Engineer: The target is a thioesterase from Alphaproteobacteria: MKIIPHKKSNYSCFYNLSTRWKDNDVYGHVNNVVYYEYFDTAVNMWLIENNLLDFKNGEIVGFIVKSGCDFISPISHPSNLCVGISASSIGTSSVTYRAAVFKINDETASAQGFFTHVYVNRVKQKASPIPQKFRDKLQRIHQP

The starting design is a 73-residue minibinder: SEERERRKKEAEERSDKILWEYLKLYKRYLKKAEEEGISSLDGPKELLNEFALEQEKIADKHADDIEAFLAFN

Structure prediction before any mutation:
């Protein structure tokens, strides 16, 4: 099955990032694990912009239970990147984000992925529903 | 339906064990952060990367049960 690169229109909000020298592996390309750091950075920037970072308090913790990434074309430092995110699925206690990395002048993704968070109450040791404020903000970046 | 509720209950029972694995991992990494003088898992990138990799191992180990859990959560 061929991988079809996403376009920026497939994502709801965007964050500019620059690569670092240490992002390159010995083959001169951004190491695959670093792409997940780019995705995480973009989601955290979104949380900060929406005053949602405090939802991750000491009683409620979020875990990554599912993830994947298609590495379509390599990126090398130095590069300026644009990371797009959207919420593809919003469950009772879970959120799946889609994310993609674009070189700043490219129309199609160099890497595209997803990851699913589950929120857990540490005291009750059970999945915890997403607070309404968080759900409302997620709906704004939801793409069907 | 009665079948959907049965599947939901079975998925919840299996997921409780998985959530407990995640919580044990979290407690271990909080303790590591405290020992290094760090107030939270927002600390050094190296520790956060280890925590992320360990979460990935749990996710891979239980992929089918996690899919069943997500259908109801």

Where do they meet?

Analyst: Two binder helices lie across target strands carrying F63, I64, V65, V118 and V120. Around this nonpolar patch, target E37, K66 and K126 form salt bridges with the binder, whose last residue meets target T92, S93 and S94. All structures and binding outcomes here are computed, so experiments could disagree.

Engineer: Do Y22F and F69S together improve predicted affinity?

Analyst: No, predicted affinity drops sharply. Binder Y22, in the first helix, rests on target F63, I64 and V65 and hydrogen-bonds to the I64 backbone. Binder F69, in the second, covers target V118 and A127. Losing both a hydroxyl and a ring may loosen both helices, but the mutant cannot be placed reliably.

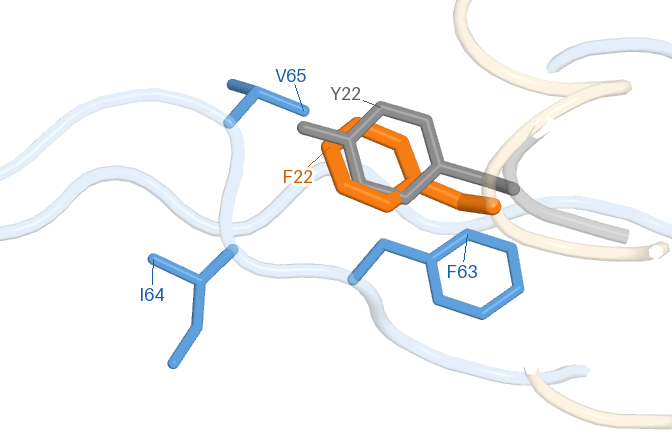
Y22F is overlaid on the earlier pose, with the old side chain gray, the new one orange, and target F63, I64 and V65 blue. Only one of the repeated predictions is pictured each time, with dashes for its possible hydrogen bonds; the text counts only contacts that most of the models share.

Engineer: Is the D16M and Y22F mutant predicted to bind more poorly than the start?

Analyst: Yes, it is a poorer binder in the model. Binder D16 loses its salt bridge to target K126, and methionine only grazes target Q125. Binder F22 keeps target F63 and V65 but cannot hydrogen-bond to I64. Either loss could contribute.

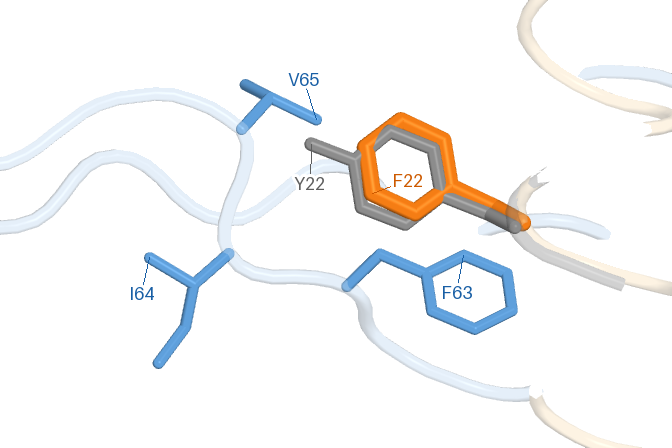
Y22F is shown with target F63, I64 and V65.

Engineer: True or false: W20T with F69Q would boost predicted affinity.

Analyst: False; computed affinity goes far down, leaving no dependable pose. Binder W20 only brushes target Q125, whereas binder F69 sits against target V118 and A127. Polar glutamine on that nonpolar surface seems the likelier cause, though neither substitution is isolated.

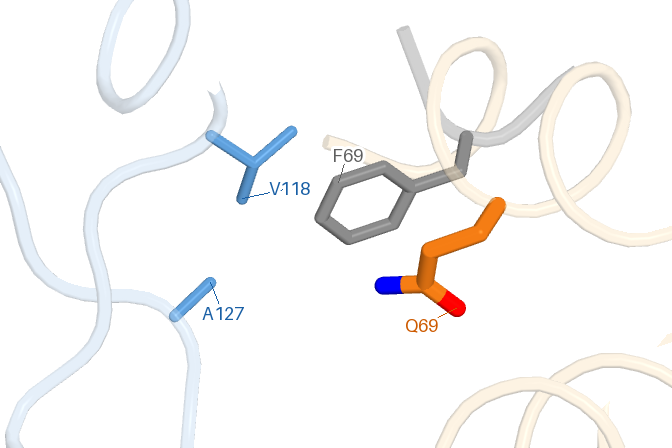
F69Q is shown with target V118 and A127.

Engineer: With L23N and A59V, would you expect a stronger or weaker binder?

Analyst: Much weaker, by prediction, and its placement is uncertain. Binder L23 nestles among target F63, V120, R122 and Q125, where asparagine may be too polar. Binder A59 touches target V65, where valine may be too bulky. The start remains the current lead.

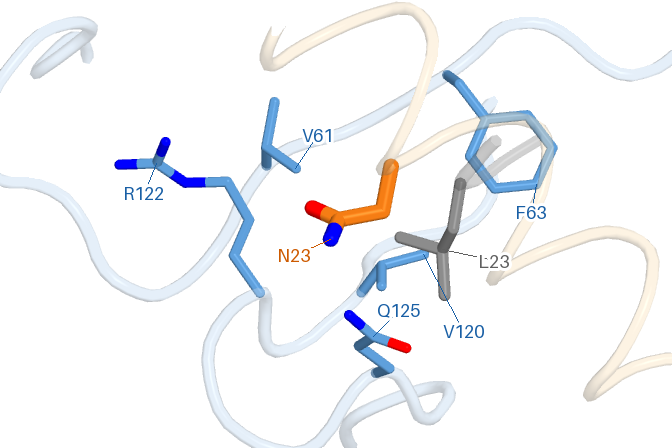
L23N is shown with target V61, F63, V120, R122 and Q125.

Engineer: Assume E56M is introduced. Is binding predicted to drop?

Analyst: No, it's predicted to rise substantially. Binder E56, in the second helix, has no stable partner, while methionine reaches target Y36 and F115. Covering these rings with a flexible nonpolar chain probably explains the gain. Other contacts shift too, with binder Y26 gaining a hydrogen bond to the target F55 backbone. This becomes the current lead.

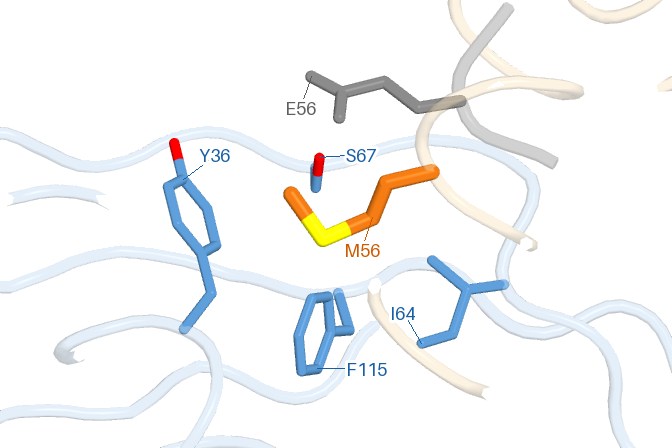
E56M is shown with target Y36, I64, S67 and F115.

Engineer: Does L19I with P44F improve or worsen modelled binding?

Analyst: It improves modelled binding. Binder P44 makes no lasting contact, but phenylalanine there lies against target I48, L53 and F55. Binder I19 keeps leucine's contacts with target V120, Q125 and K126 while losing F63. The newly covered hydrophobic patch is a plausible cause, but the substitutions come as a pair, and both carry forward.

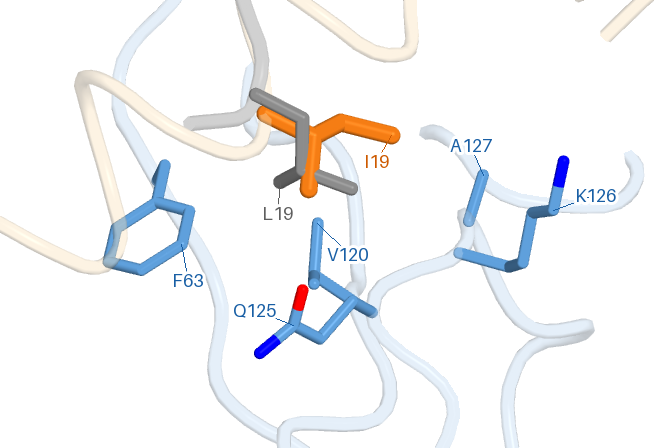
L19I is shown with target F63, V120, Q125, K126 and A127.

Engineer: Do F44V and Q55W improve predicted affinity?

Analyst: No, predicted affinity drops. Binder V44 seems too short to reach target I48, L53 and F55. Binder W55 retains glutamine's contacts with target F63 and I64, including the backbone hydrogen bond, but binder Y22 loses its hold on target I64 and V65. Lost reach and crowding could both matter.

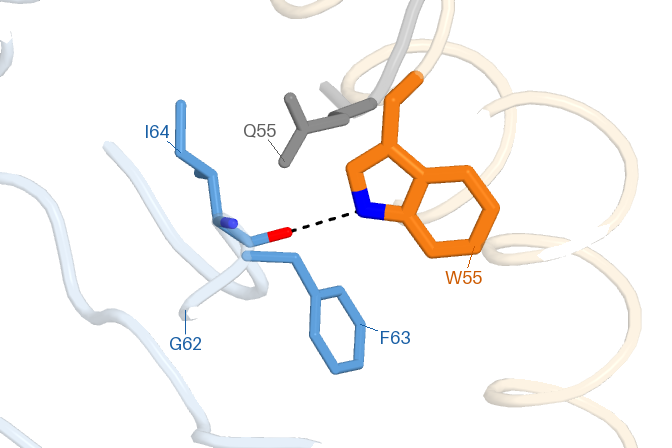
Q55W is shown with target G62, F63 and I64.

Engineer: Is N73D expected to be a poorer binder than the current lead?

Analyst: No, it is predicted to be equivalent. The binder's terminal asparagine already hydrogen-bonds to target T92, S93 and S94. Aspartate rearranges those bonds and touches target G91, suggesting that either small polar residue suits this loop. The lead keeps N73.

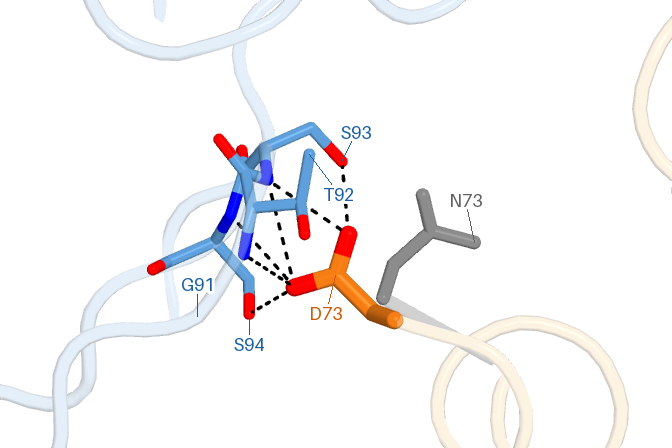
N73D is shown with target G91, T92, S93 and S94.

Engineer: True or false: M56Q would boost computed affinity.

Analyst: False; computed affinity stays level. Glutamine keeps target Y36 and trades packing against F115 for a hydrogen bond to S67. So the position need not be strictly nonpolar, and methionine's advantage over glutamate may partly reflect removing a charge. Binder M56 stays.

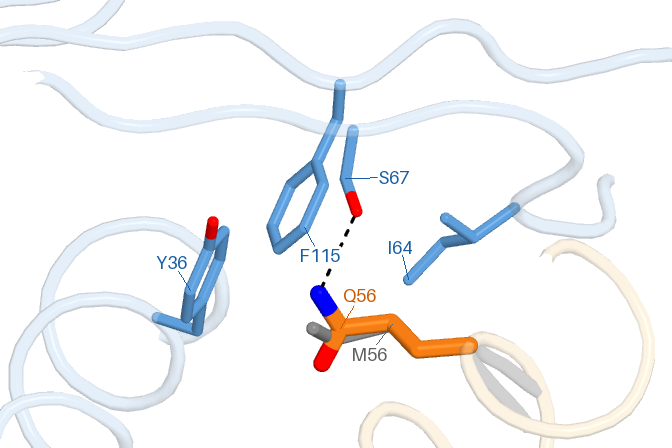
M56Q is shown with target Y36, I64, S67 and F115.

Engineer: Would N49R give a stronger or weaker binder in the model?

Analyst: Neither; it is modelled as comparable. Binder N49 hydrogen-bonds to target D40, T41 and the E37 backbone. Arginine keeps the T41 bond and forms a salt bridge with E37, but approaches the positive target R20. These effects may cancel, and the lead is unchanged.

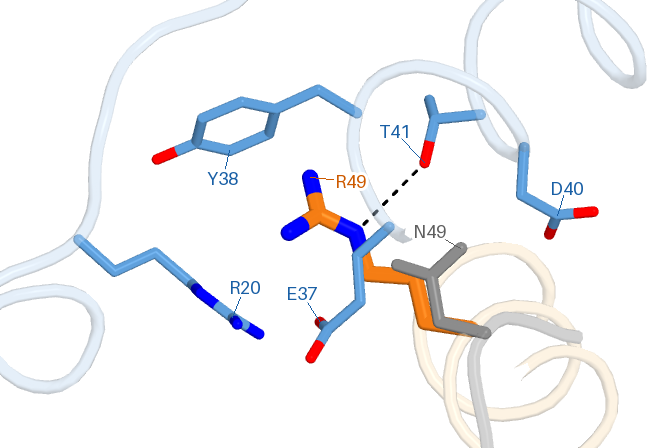
N49R is shown with target R20, E37, Y38, D40 and T41.

Engineer: Assume L23M is introduced. Is binding predicted to drop?

Analyst: No, it's predicted to stay level. Methionine preserves leucine's contacts with target F63, R122 and Q125, though not V120. A similarly sized hydrophobic chain apparently serves as well. The lead retains L23.

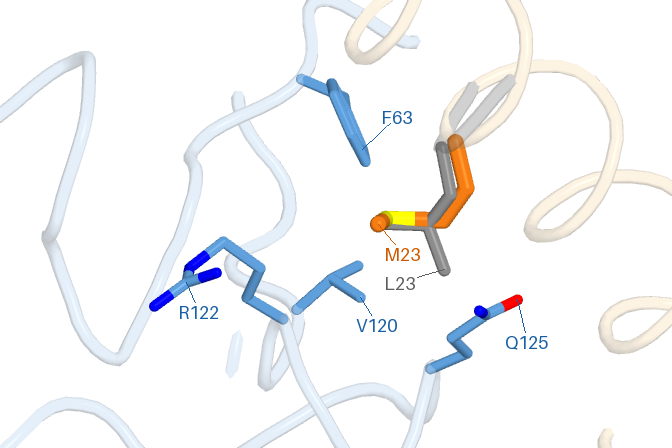
L23M is shown with target F63, V120, R122 and Q125.

Engineer: Does Y22F with K45L improve or worsen predicted binding?

Analyst: Neither; the prediction looks neutral. Binder F22 still covers target F63, I64 and V65 without the hydrogen bond. Binder L45 keeps lysine's contact with target M45 and adds T41. Either the hydroxyl matters little here or leucine compensates. Neither substitution is kept.

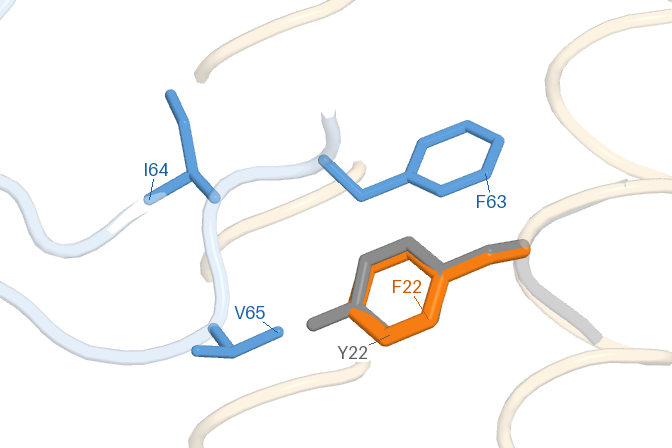
Y22F is shown with target F63, I64 and V65.

Engineer: Do S15F and W20L improve predicted affinity?

Analyst: Yes, predicted affinity improves. Binder S15 has no consistent contact, whereas phenylalanine reaches from the first helix to target V65, V118 and A127. Binder L20 settles against target Q125, which tryptophan only skims. Fuller coverage of the nonpolar strands may be responsible, though the contributions cannot be separated. Both join the current lead.

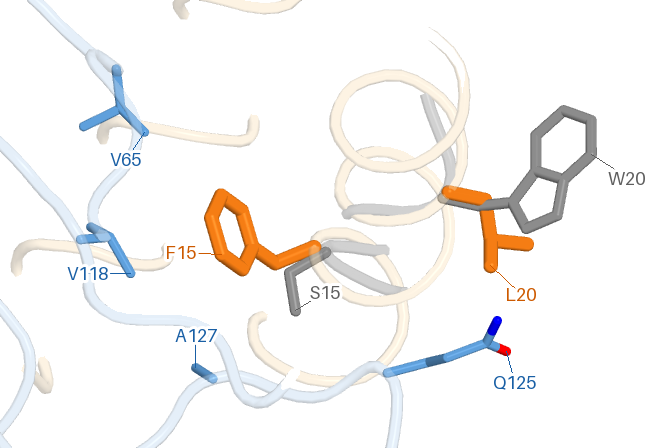
S15F and W20L are shown with target V65, V118, Q125 and A127.

Engineer: Is the F51Y and I66Y mutant predicted to be poorer than that lead?

Analyst: Yes, it is modelled as a poorer binder. Binder F51 touches target F55 and F63, while tyrosine keeps only F55. Binder position 66 contacts target V65 either way, and some packing elsewhere is lost. Added hydroxyls or bulk may fit these nonpolar surfaces badly.

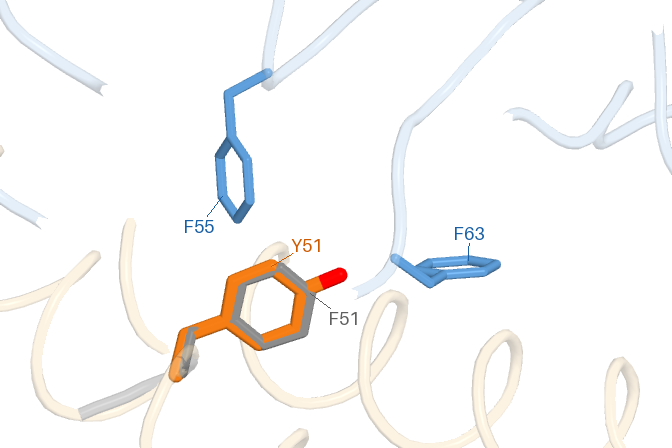
F51Y is shown with target F55 and F63.

Engineer: True or false: L23F with N49F would boost expected affinity.

Analyst: False; expected affinity holds steady. Binder F23 adds target V120 to leucine's contacts. Binder F49 exchanges asparagine's hydrogen bonds for packing against target Y36, E37 and D40, and binder E46 loses its salt bridge to target R20. Extra packing may merely offset the polar losses, and the lead stands.

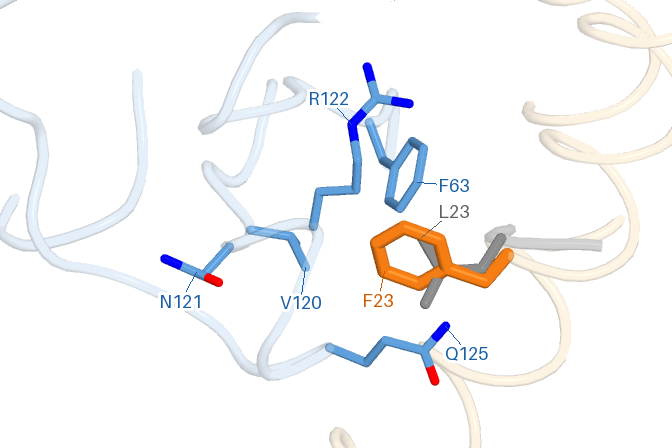
L23F is shown with target F63, V120, N121, R122 and Q125.

Engineer: With Y26L, would you expect a stronger or weaker binder?

Analyst: Neither; predicted binding is comparable. Leucine loses tyrosine's hydrogen bond to the target F55 backbone but still meets F55, V61, F63 and R122. That suggests filling this space matters more than the bond. Binder Y26 remains.

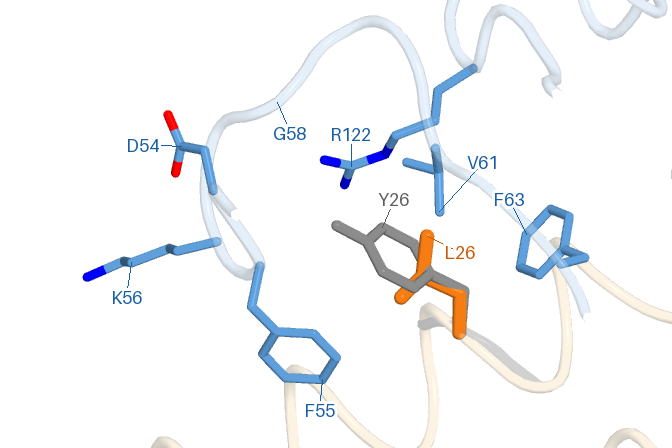
Y26L is shown with target D54, F55, K56, G58, V61, F63 and R122.

Engineer: Assume D16L is introduced. Is binding predicted to drop?

Analyst: No, it's predicted to stay level. Leucine replaces the salt bridge to target K126 with packing against the same lysine. The charge pair therefore looks replaceable, and its loss alone may not explain the earlier result for D16M with Y22F. The lead keeps D16.

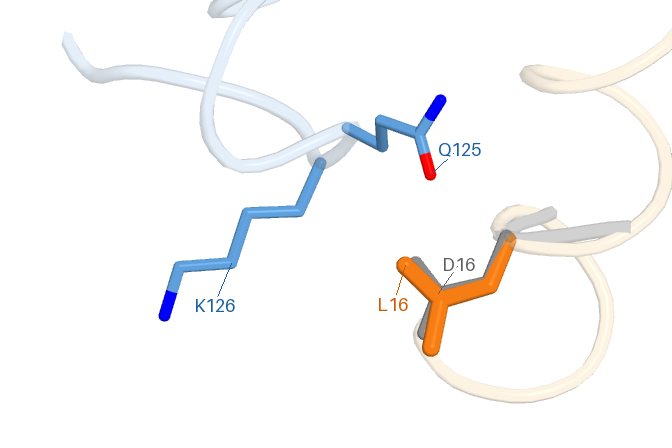
D16L is shown with target Q125 and K126.

Engineer: Does A52W with N73D improve or worsen computed binding?

Analyst: It worsens computed binding. Binder A52 touches target D40, and tryptophan adds Y36, I64 and F115, but binder F15, L47 and N49 each give up an interaction. Binder D73 still bonds to target T92, S93 and S94. Since N73D alone is neutral in an earlier lead, tryptophan is the likelier cause, perhaps by crowding the interface.

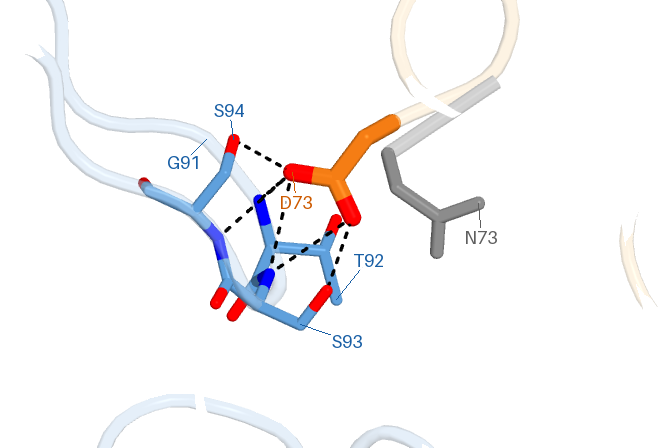
N73D is shown with target G91, T92, S93 and S94.

Engineer: Which design is best overall?

Analyst: The mutant carrying S15F, L19I, W20L, P44F and E56M, which has a confidently modelled interface and is predicted to bind far better than the start: SEERERRKKEAEERFDKIILEYLKLYKRYLKKAEEEGISSLDGFKELLNEFALEQMKIADKHADDIEAFLAFN

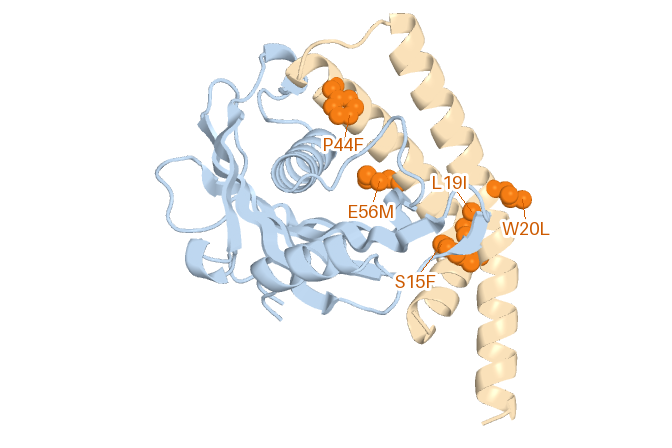
The final complex shows the target in pale blue and the binder in pale orange, with side chains that differ from the start as orange spheres.

Engineer: What does this target want from a binder?

Analyst: The predictions favor broad nonpolar coverage. Binder F15, I19, Y22, L23, F51 and F69 cover the target strands around F63, V65, V118 and V120, while binder F44 extends the interface to target I48, L53 and F55. The clearest single preference is a long, uncharged side chain at binder position 56, methionine or glutamine, beside target Y36.

Binder positions 23 and 26 accept other sizeable hydrophobic residues, and the polar contacts at 16, 49 and 73 can be exchanged with little predicted effect.

The predictions disfavor polar replacements at binder 23 and 69, a short side chain at 44, tyrosines at 51 and 66, and extra bulk at 52, 55 and 59, although each warning rests on paired substitutions. Overall, they favor reaching uncovered hydrophobic surface while leaving the existing packing undisturbed.